An arginine lies among the leucines and glutamates of a helical site on the DUF1844 domain-containing protein from Actinomycetota, offering both a long flank to pack against and a charged tip for hydrogen bonds. The design aimed at this site is a 65-residue helical minibinder. Every structure and outcome here is a computed prediction, and none rests on a binding measurement.

Target sequence: MEPDEVRNGEAERAKLTAELLSELERELKQTPVAEHVRRMLASLSTLAVQRLGMGEADKELRDLGQAHLAIECFRVLSEALVAAGIDEEADAYREVLSQMQLAFVAELNRPDVSSEAVGQDTPESNSREQNASETEGGEAQP

Starting binder: MSQSDKRRFARYGSLIVQAEDMGETEESFLENSPEGKKILKDFEENPEVKEEVEEMLEAYKKKRA

Predicted structure:
């Protein structure tokens, strides 16, 4: 095995690697913004489901504030795609969003958790609603 | 190597880079995402494809550093 043959093989592989690197950089630069956004949507839906904490594997990840944030970011980004005319998957995005929003509301209202949160009906809210009640009472039938 | 192969390898590398930029490891992306599973199958059936993509990715990360 001559040293020149080893050096030629190394040079040829280095050239191939440089060509592939050039193709990779071109691919990254040409990736449509919508493709990046779709990856964000997939990540956000996964995070939302995890933070809802509905399964045994995820119950220690439960944080409804984080779930809400992930769901809201999903909504805004999916709506931006549709507004930009990228709507091939719009129905799928709406369905996923609807499911996450329904699950979020259900988890806020879950009886074994919400009995403690709901049982803290605050008396301070009543003082502000007194003005609203006076307005409603003023609607007297003409 | 054909231009079609170069584009395929570059596409695989692009997806792995994008996943890592979002904080996902290459291994998790390949095992858990639909796109990654297709790449992983191609790597398992064609080990030379895996070798070339990993060398390309190593070069990219060195250039980026």
């Amino acid at each position: 095995m001559e040293p020149d043959e080893v050096r030629n093989g190394e040079a040829e592989r280095a050239k191939l690697t440089a060509e592939l690197l050039s193709e990779l950089e071109r691919e990254l630069k040409q990736t449509p913004v919508a493709e990046h956004v779709r990856r964000m949507l997939a990540s956000l839906s996964t995070l939302a489901v995890q933070r809802l904490g509905m399964g045994e594997a995820d119950k220690e990840l439960r944080d409804l504030g984080q779930a809400h944030l992930a769901i809201e970011c999903f909504r805004v980004l999916s709506e931006a795609l549709v507004a930009a005319g990228i709507d091939e998957e719009a129905d799928a995005y709406r369905e996923v969003l609807s499911q996450m929003q329904l699950a979020f509301v259900a988890e806020l209202n879950r009886p074994d958790v919400s009995s403690e949160a709901v049982g803290q009906d605050t008396p301070e809210s009543n003082s502000r609603e007194q003005n609203a009640s006076e307005t409603e009472g003023g609607e007297a039938q003409p | 190597m054909s231009q079609s192969d170069k584009r395929r390898f570059a596409r695989y590398g692009s997806l792995i880079v994008q996943a890592e930029d979002m904080g996902e490891t290459e291994e998790s992306f390949l095992e858990n995402s639909p796109e990654g599973k297709k790449i992983l199958k191609d790597f398992e059936e064609n080990p030379e494809v895996k070798e070339e993509v990993e060398e390309m990715l190593e070069a990219y990360k060195k250039k980026r550093a």

That arginine is target R39. At the start, binder helix 1 runs past target L20, E23, E27 and L28 to reach R39 and M40. Binder helix 4 covers target L20, L21, L24 and L28, with salt bridges to target R13 at one end and E25 at the other. Each mutant is built on and compared with the template, meaning the best design so far. Replacements always refer to binder positions.

L57Q+K63A is computed to be strongly unfavorable. In the template, binder K63 lies against target E25 and forms a salt bridge with it, while binder L57 only grazes target L24. The mutant has no reliable predicted placement on the target. Losing the ion pair could matter, as could putting a polar side chain where leucine may support the binder's fold, but the two cannot be separated.

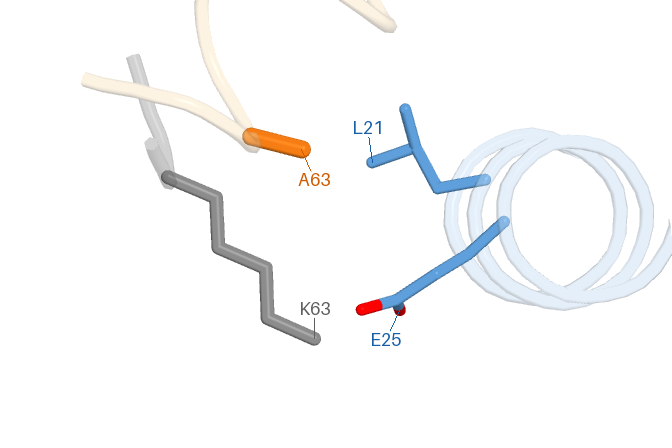
K63A beside target L21 and E25, with the old side chain in gray, the new one in orange and target residues in blue. In every panel, a dashed line is a polar contact in that particular model; some don't hold up in repeat predictions, and the text doesn't count them.

Q18S+E52L outperforms the template in silico. Binder E52 has only a salt bridge to target R13, whereas leucine rests against R13, L16 and L20, plausibly extending the nonpolar cover over the target's leucines. At binder position 18, serine stays against target R39 but gives up glutamine's hydrogen bond to it and its contact with target H36. Nearby, binder S14 gains a hydrogen bond to R39, binder L15 packs against the same arginine, and binder M22 reaches target S43, while binder V17 leaves target L28. Neither replacement can be credited alone, and both enter the template.

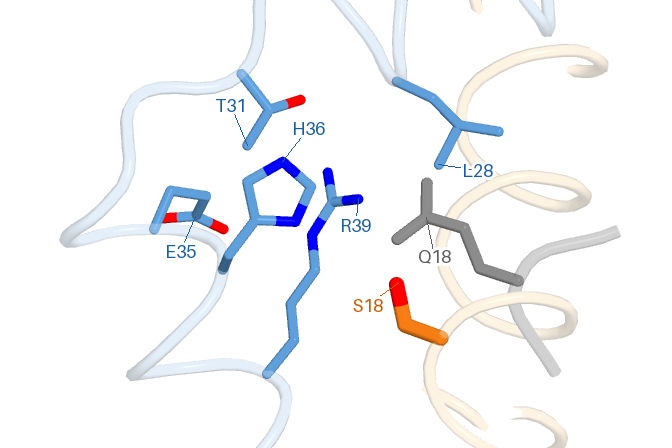
Q18S with target L28, T31, E35, H36 and R39.

M22Q+S28Q underperforms in silico. Binder M22 nestles against target M40, S43 and L44, while glutamine only brushes R39 and M40. In helix 2, binder S28 hydrogen-bonds to target Q50, and its replacement finds no lasting partner. Binder S14 also loses its bond to target R39, and binder E24 comes away from target T46 and L47. A polar amide probably suits the M40 and L44 patch poorly, though position 28 may share the blame.

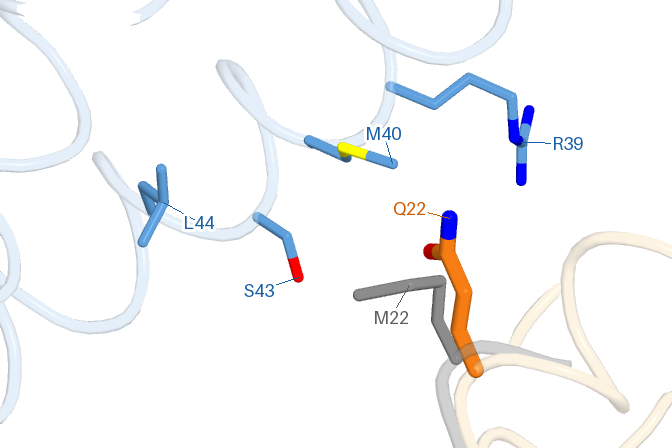
M22Q near target R39, M40, S43 and L44.

For S14L+S18N, the computed effect is unfavorable. Leucine at binder position 14 still touches target L28, but lacks the hydroxyl of serine and makes no hydrogen bond to target R39. Asparagine at 18 does bond to R39, evidently without making up the difference. The salt bridge from binder R11 to target E27 and the contact from binder M22 to target L44 also disappear, suggesting that the larger pair shifts how helix 1 sits.

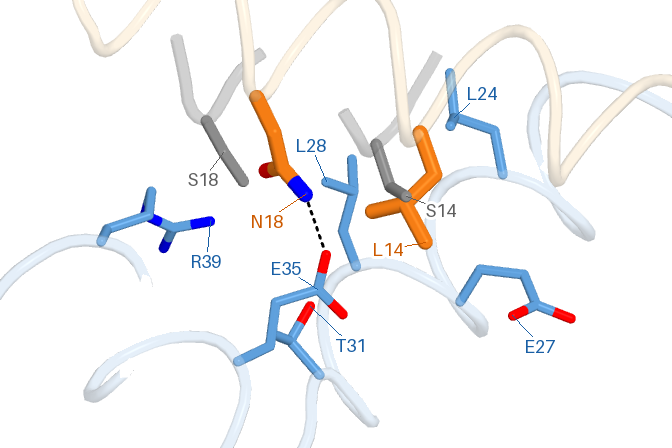
S14L+S18N with target L24, E27, L28 and R39.

Y60A+K63H underperforms by a wide margin in silico. The ring of binder Y60 spans target L21, L24, E25 and L28, whereas alanine hardly reaches L21 and L24. Histidine at binder position 63 offers target E25 a hydrogen bond in place of lysine's salt bridge and packing. Uncovering the leucine patch is a likely cost, mixed here with the loss of the ion pair.

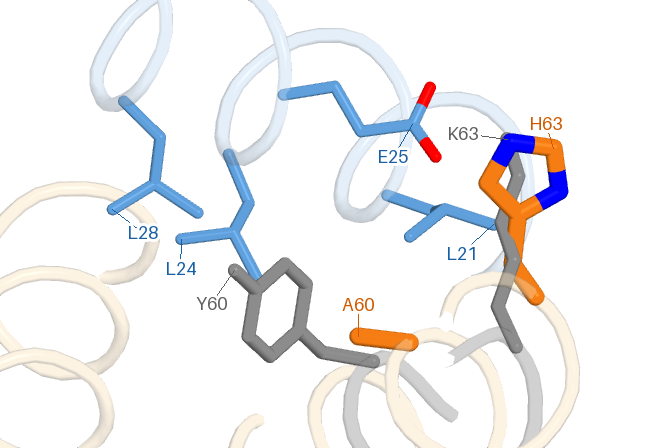
Y60A+K63H facing target L21, L24, E25 and L28.

G23A+N32D is computed to be highly unfavorable. Binder G23, in the loop after helix 1, skims target L47, and alanine keeps no steady contact. Binder N32 packs against target T46, which aspartate scarcely meets. Binder M22 and E24 lose their hold on target L44 and T46, respectively. The loop may need glycine's backbone freedom, or the added charge may be unwelcome beside the threonine.

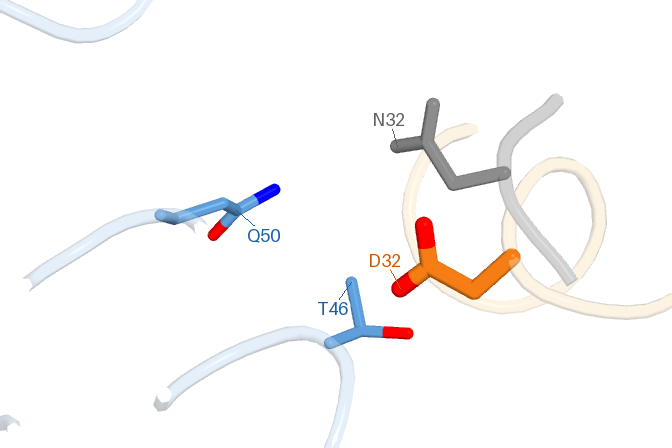
N32D next to target T46 and Q50.

E24N+E55D comes out about neutral in silico, so the template stays. Binder E24 lies against target T46 and L47 at this stage, while asparagine lies against S43 and T46 and hydrogen-bonds to S43. Aspartate at binder position 55 preserves the salt bridge to target R13. Both shorter side chains appear to find comparable interactions.

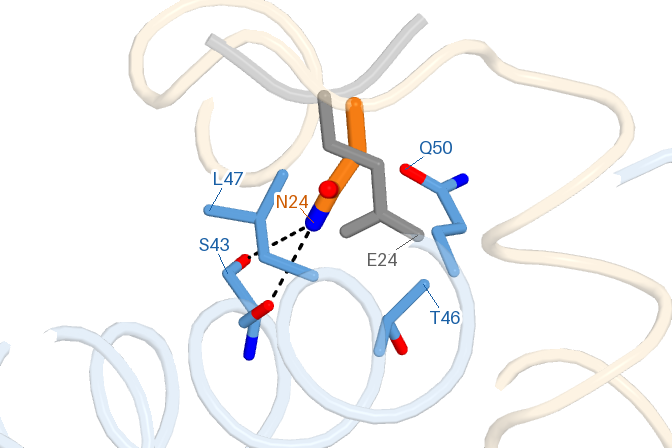
E24N with target S43, T46, L47 and Q50.

V17I is computed to be favorable and joins the template. Binder V17 has no persistent contact with the target, but isoleucine, one carbon larger, reaches target L24. Binder S18 also gains a hydrogen bond to target R39. Better filling beside the leucines is a reasonable explanation, and the gain comes even though binder E35 now sits near the like-charged target E35.

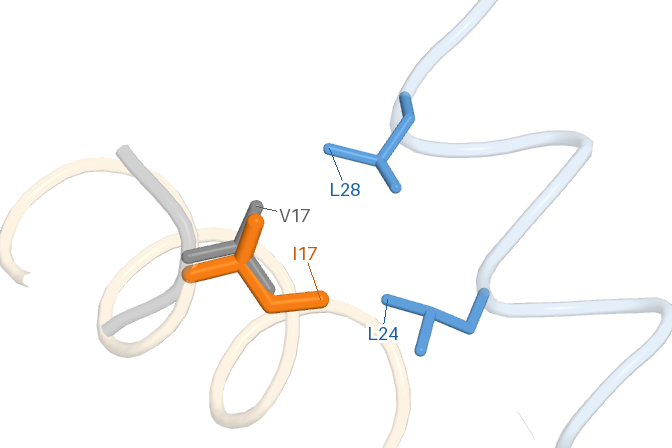
V17I beside target L24 and L28.

L52V underperforms severely in silico. Leucine at this binder position touches target R13, L16 and L20, and valine retains only L16. The salt bridge between binder E51 and target R13 goes too, as does the contact between binder I17 and target L24. Hydrophobicity alone is apparently not enough here: valine has less reach, and its branch near the backbone is less suited to a helix.

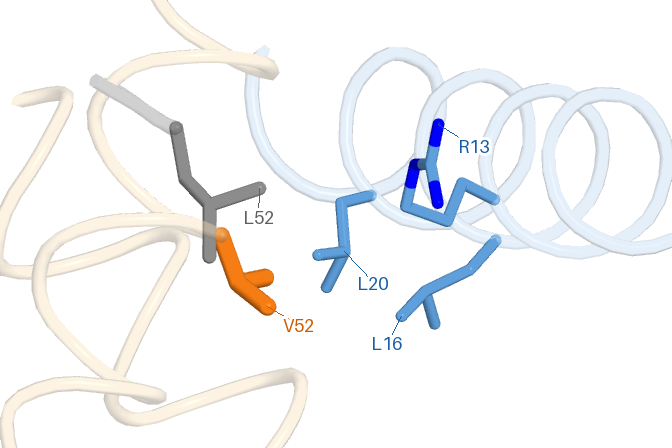
L52V against target R13, L16 and L20.

The computed effect of I17A+A19E is strongly unfavorable. In the template, binder I17 rests on target L24 and binder A19 lightly meets target S43. The mutant cannot be placed with confidence, so its contacts are unknown. It removes nonpolar bulk and introduces a larger, charged group at the interface edge, and either change could be responsible.

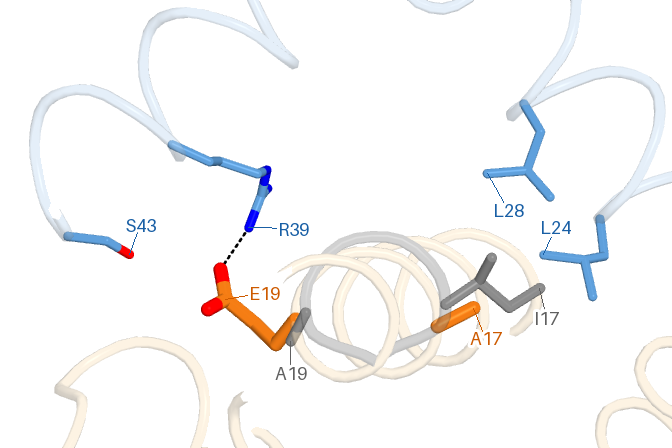
I17A+A19E with target L24, L28, R39 and S43.

In silico, Q3L+L15F outperforms the template, and both replacements are carried forward. Binder Q3 hydrogen-bonds to target E23, which leucine merely grazes. Phenylalanine at binder position 15 packs against target R39 as leucine does, and an aromatic face is generally a good partner for arginine. Binder S14 adds a backbone hydrogen bond with R39, and the two E35 side chains move apart. On the other hand, binder I17 slips off target L24 and binder R7 approaches the like-charged target R26. A better fit around R39 is plausible, but L15F is not tested alone.

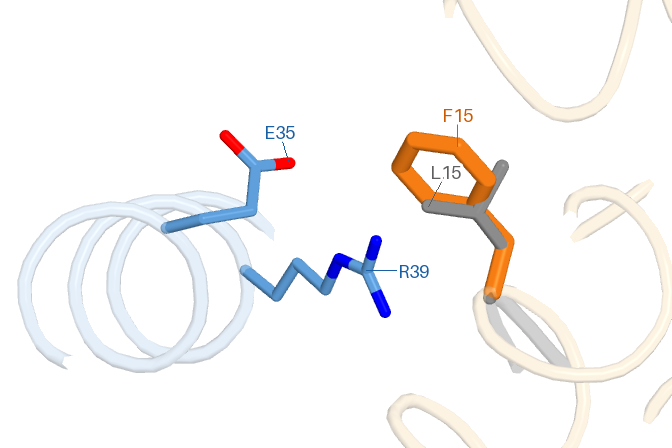
L15F beside target E35 and R39.

L3K+E24Q is computed to be very unfavorable. Lysine at binder position 3 loses leucine's faint contact with target E23. In the current template, binder E24 hydrogen-bonds to target S43 and packs against S43 and T46, whereas glutamine keeps only the T46 contact. Along helix 1, binder R11 loses its salt bridge to target E27 and binder S14 leaves target L28, although binder I17 gains target L24 and L28. The larger direct loss is at position 24, but the added lysine may contribute.

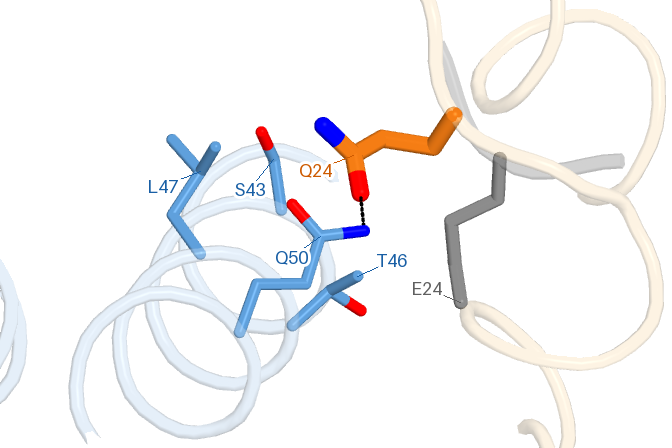
E24Q near target S43, T46, L47 and Q50.

R11L+A19G greatly underperforms in silico. Leucine at binder position 11 trades the salt bridge with target E27 for simple packing, and also removes a positive charge near target R39. Glycine at 19 loses alanine's light touch on target S43 and may loosen helix 1. Binder M22 parts from target L44 and binder E51 from target R13, while binder F29 picks up target R39 and A42. These contacts do not settle which replacement does the harm.

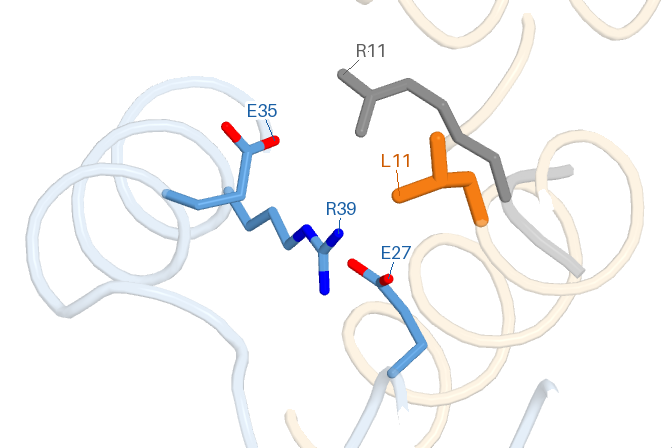
R11L among target E27, E35 and R39.

E24D on its own is computed to be strongly unfavorable. Aspartate keeps the charge and the hydrogen bond to target S43, but loses glutamate's packing against S43 and T46. With no other contacts changing, the result suggests that charge and a hydrogen bond are insufficient unless the side chain also lies along the target surface.

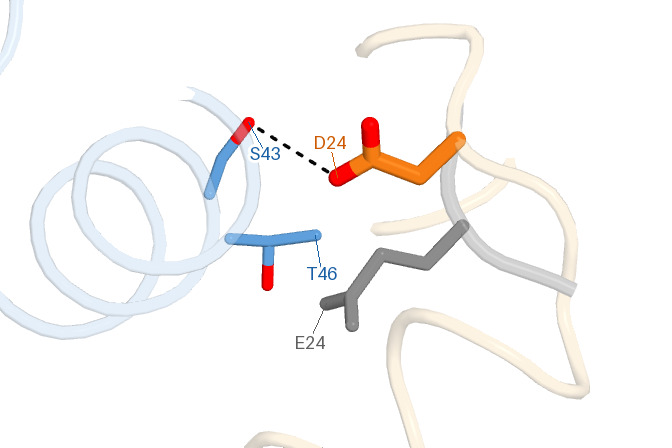
E24D next to target S43 and T46.

With E24L, the design underperforms heavily in silico. Leucine preserves the packing against target S43 and T46 but cannot form the side-chain hydrogen bond. Binder R11 and S14 lose their contacts with target E27 and L28, and new contacts, including binder F15 against target A42, do not compensate. Position 24 seems to need packing and a polar bond together, which also fits the tolerated asparagine in E24N+E55D.

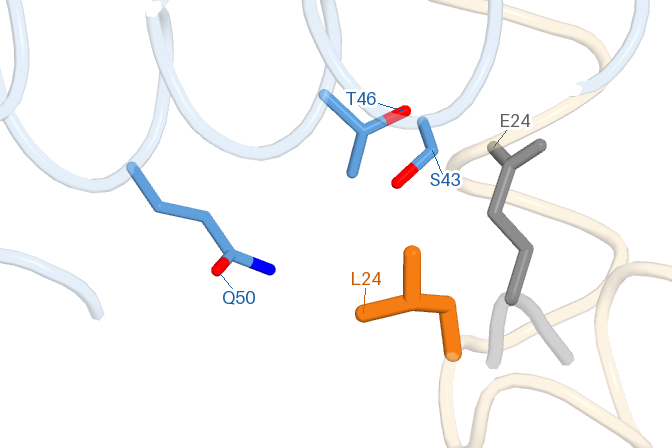
E24L with target S43, T46 and Q50.

F9Y+R11E is computed to make little difference and is not adopted. Tyrosine at binder position 9 rests on target L20 just as phenylalanine does. Glutamate at 11 turns the salt bridge with target E27 into a like-charge pairing, and binder S14 loses its backbone bond with target R39. Relief of the repulsion between binder R11 and target R39 may offset these costs. The E27 salt bridge thus looks dispensable, at least in this combination.

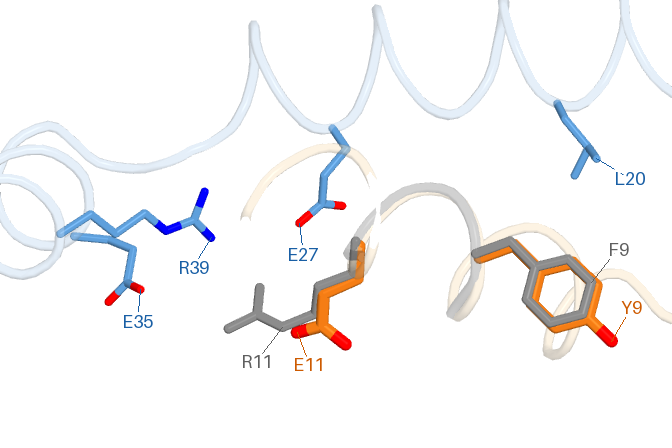
F9Y+R11E with target L20, E27, E35 and R39.

Y60V underperforms sharply in silico. Of the surface that tyrosine covers, target L21, L24, E25 and L28, valine reaches only L21. At target R39, the backbone bond from binder S14 and the hydrogen bond from binder S18 are lost, and a new salt bridge from binder R11 to target E35 does not rescue the mutant. This single replacement supports the inference that position 60 needs a large side chain to span the patch.

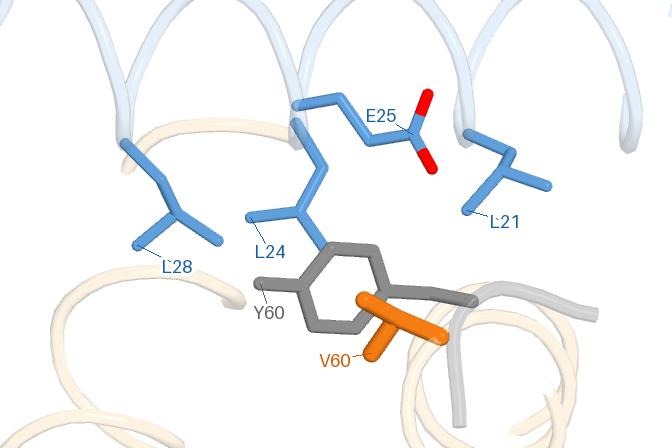
Y60V facing target L21, L24, E25 and L28.

A10G+E24D is computed to be highly unfavorable. In the template, binder A10 tucks against target E23 and L24, and binder E24 engages target S43 and T46. No dependable complex is predicted for the mutant. Glycine removes a packing methyl group and tends to destabilize helices, but E24D is already very costly alone, so the share due to A10G is unknown.

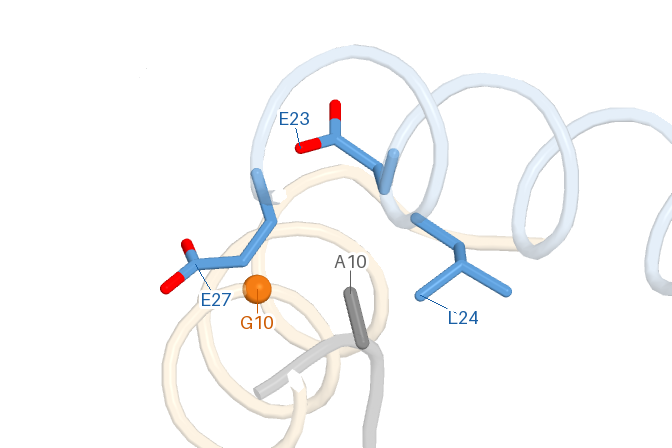
A10G, laid onto the template's pose, with target E23, L24 and E27.

The best design overall is Q3L+L15F+V17I+Q18S+E52L. It far outperforms the starting binder in silico, and its interface is predicted with confidence.

Final binder: MSLSDKRRFARYGSFIISAEDMGETEESFLENSPEGKKILKDFEENPEVKELVEEMLEAYKKKRA

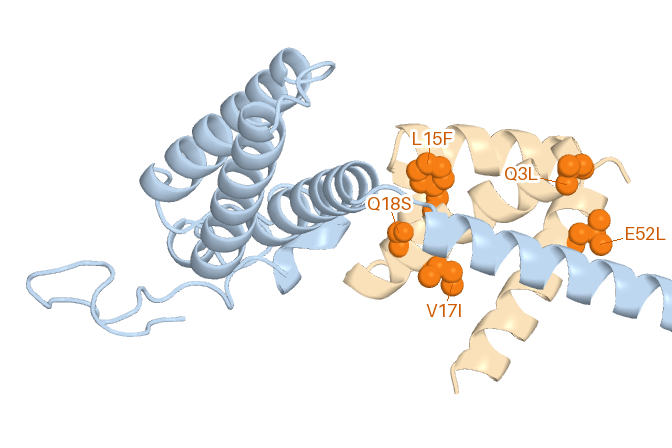
The whole final complex, with the target in pale blue, the binder in pale orange and side chains that differ from the start as orange spheres.

The predictions favor a binder that covers the target's leucine strip, from L16 to L28, with nonpolar side chains of sufficient reach. The clearest evidence is for binder Y60, L52 and I17, each of which beats valine in a direct comparison, although I17 has no steady target contact in the final model. Binder F9, A10 and M56 complete this cover. Around target R39, the favored arrangement is small hydrogen-bonding serines at binder positions 14 and 18 with an aromatic ring at 15, and binder M22 supplies a flexible nonpolar contact to target M40 and L44. These preferences around R39 and M40 come from paired replacements and are less certain.

At binder position 24, the predictions favor a polar side chain that both bonds to target S43 and packs against S43 and T46, as glutamate does and asparagine may. Salt bridges border the interface, from binder E51 and E55 to target R13, binder K6 to target E19 and binder K63 to target E25, while the charge at binder position 11 appears negotiable. The changes to avoid are shrinking binder positions 52 and 60 and placing aspartate or leucine at 24. On weaker, paired evidence, the predictions also disfavor glutamine at 22 or 24, bulkier residues at 14 and 18, replacing the loop glycine at 23, and introducing glycine into helix 1.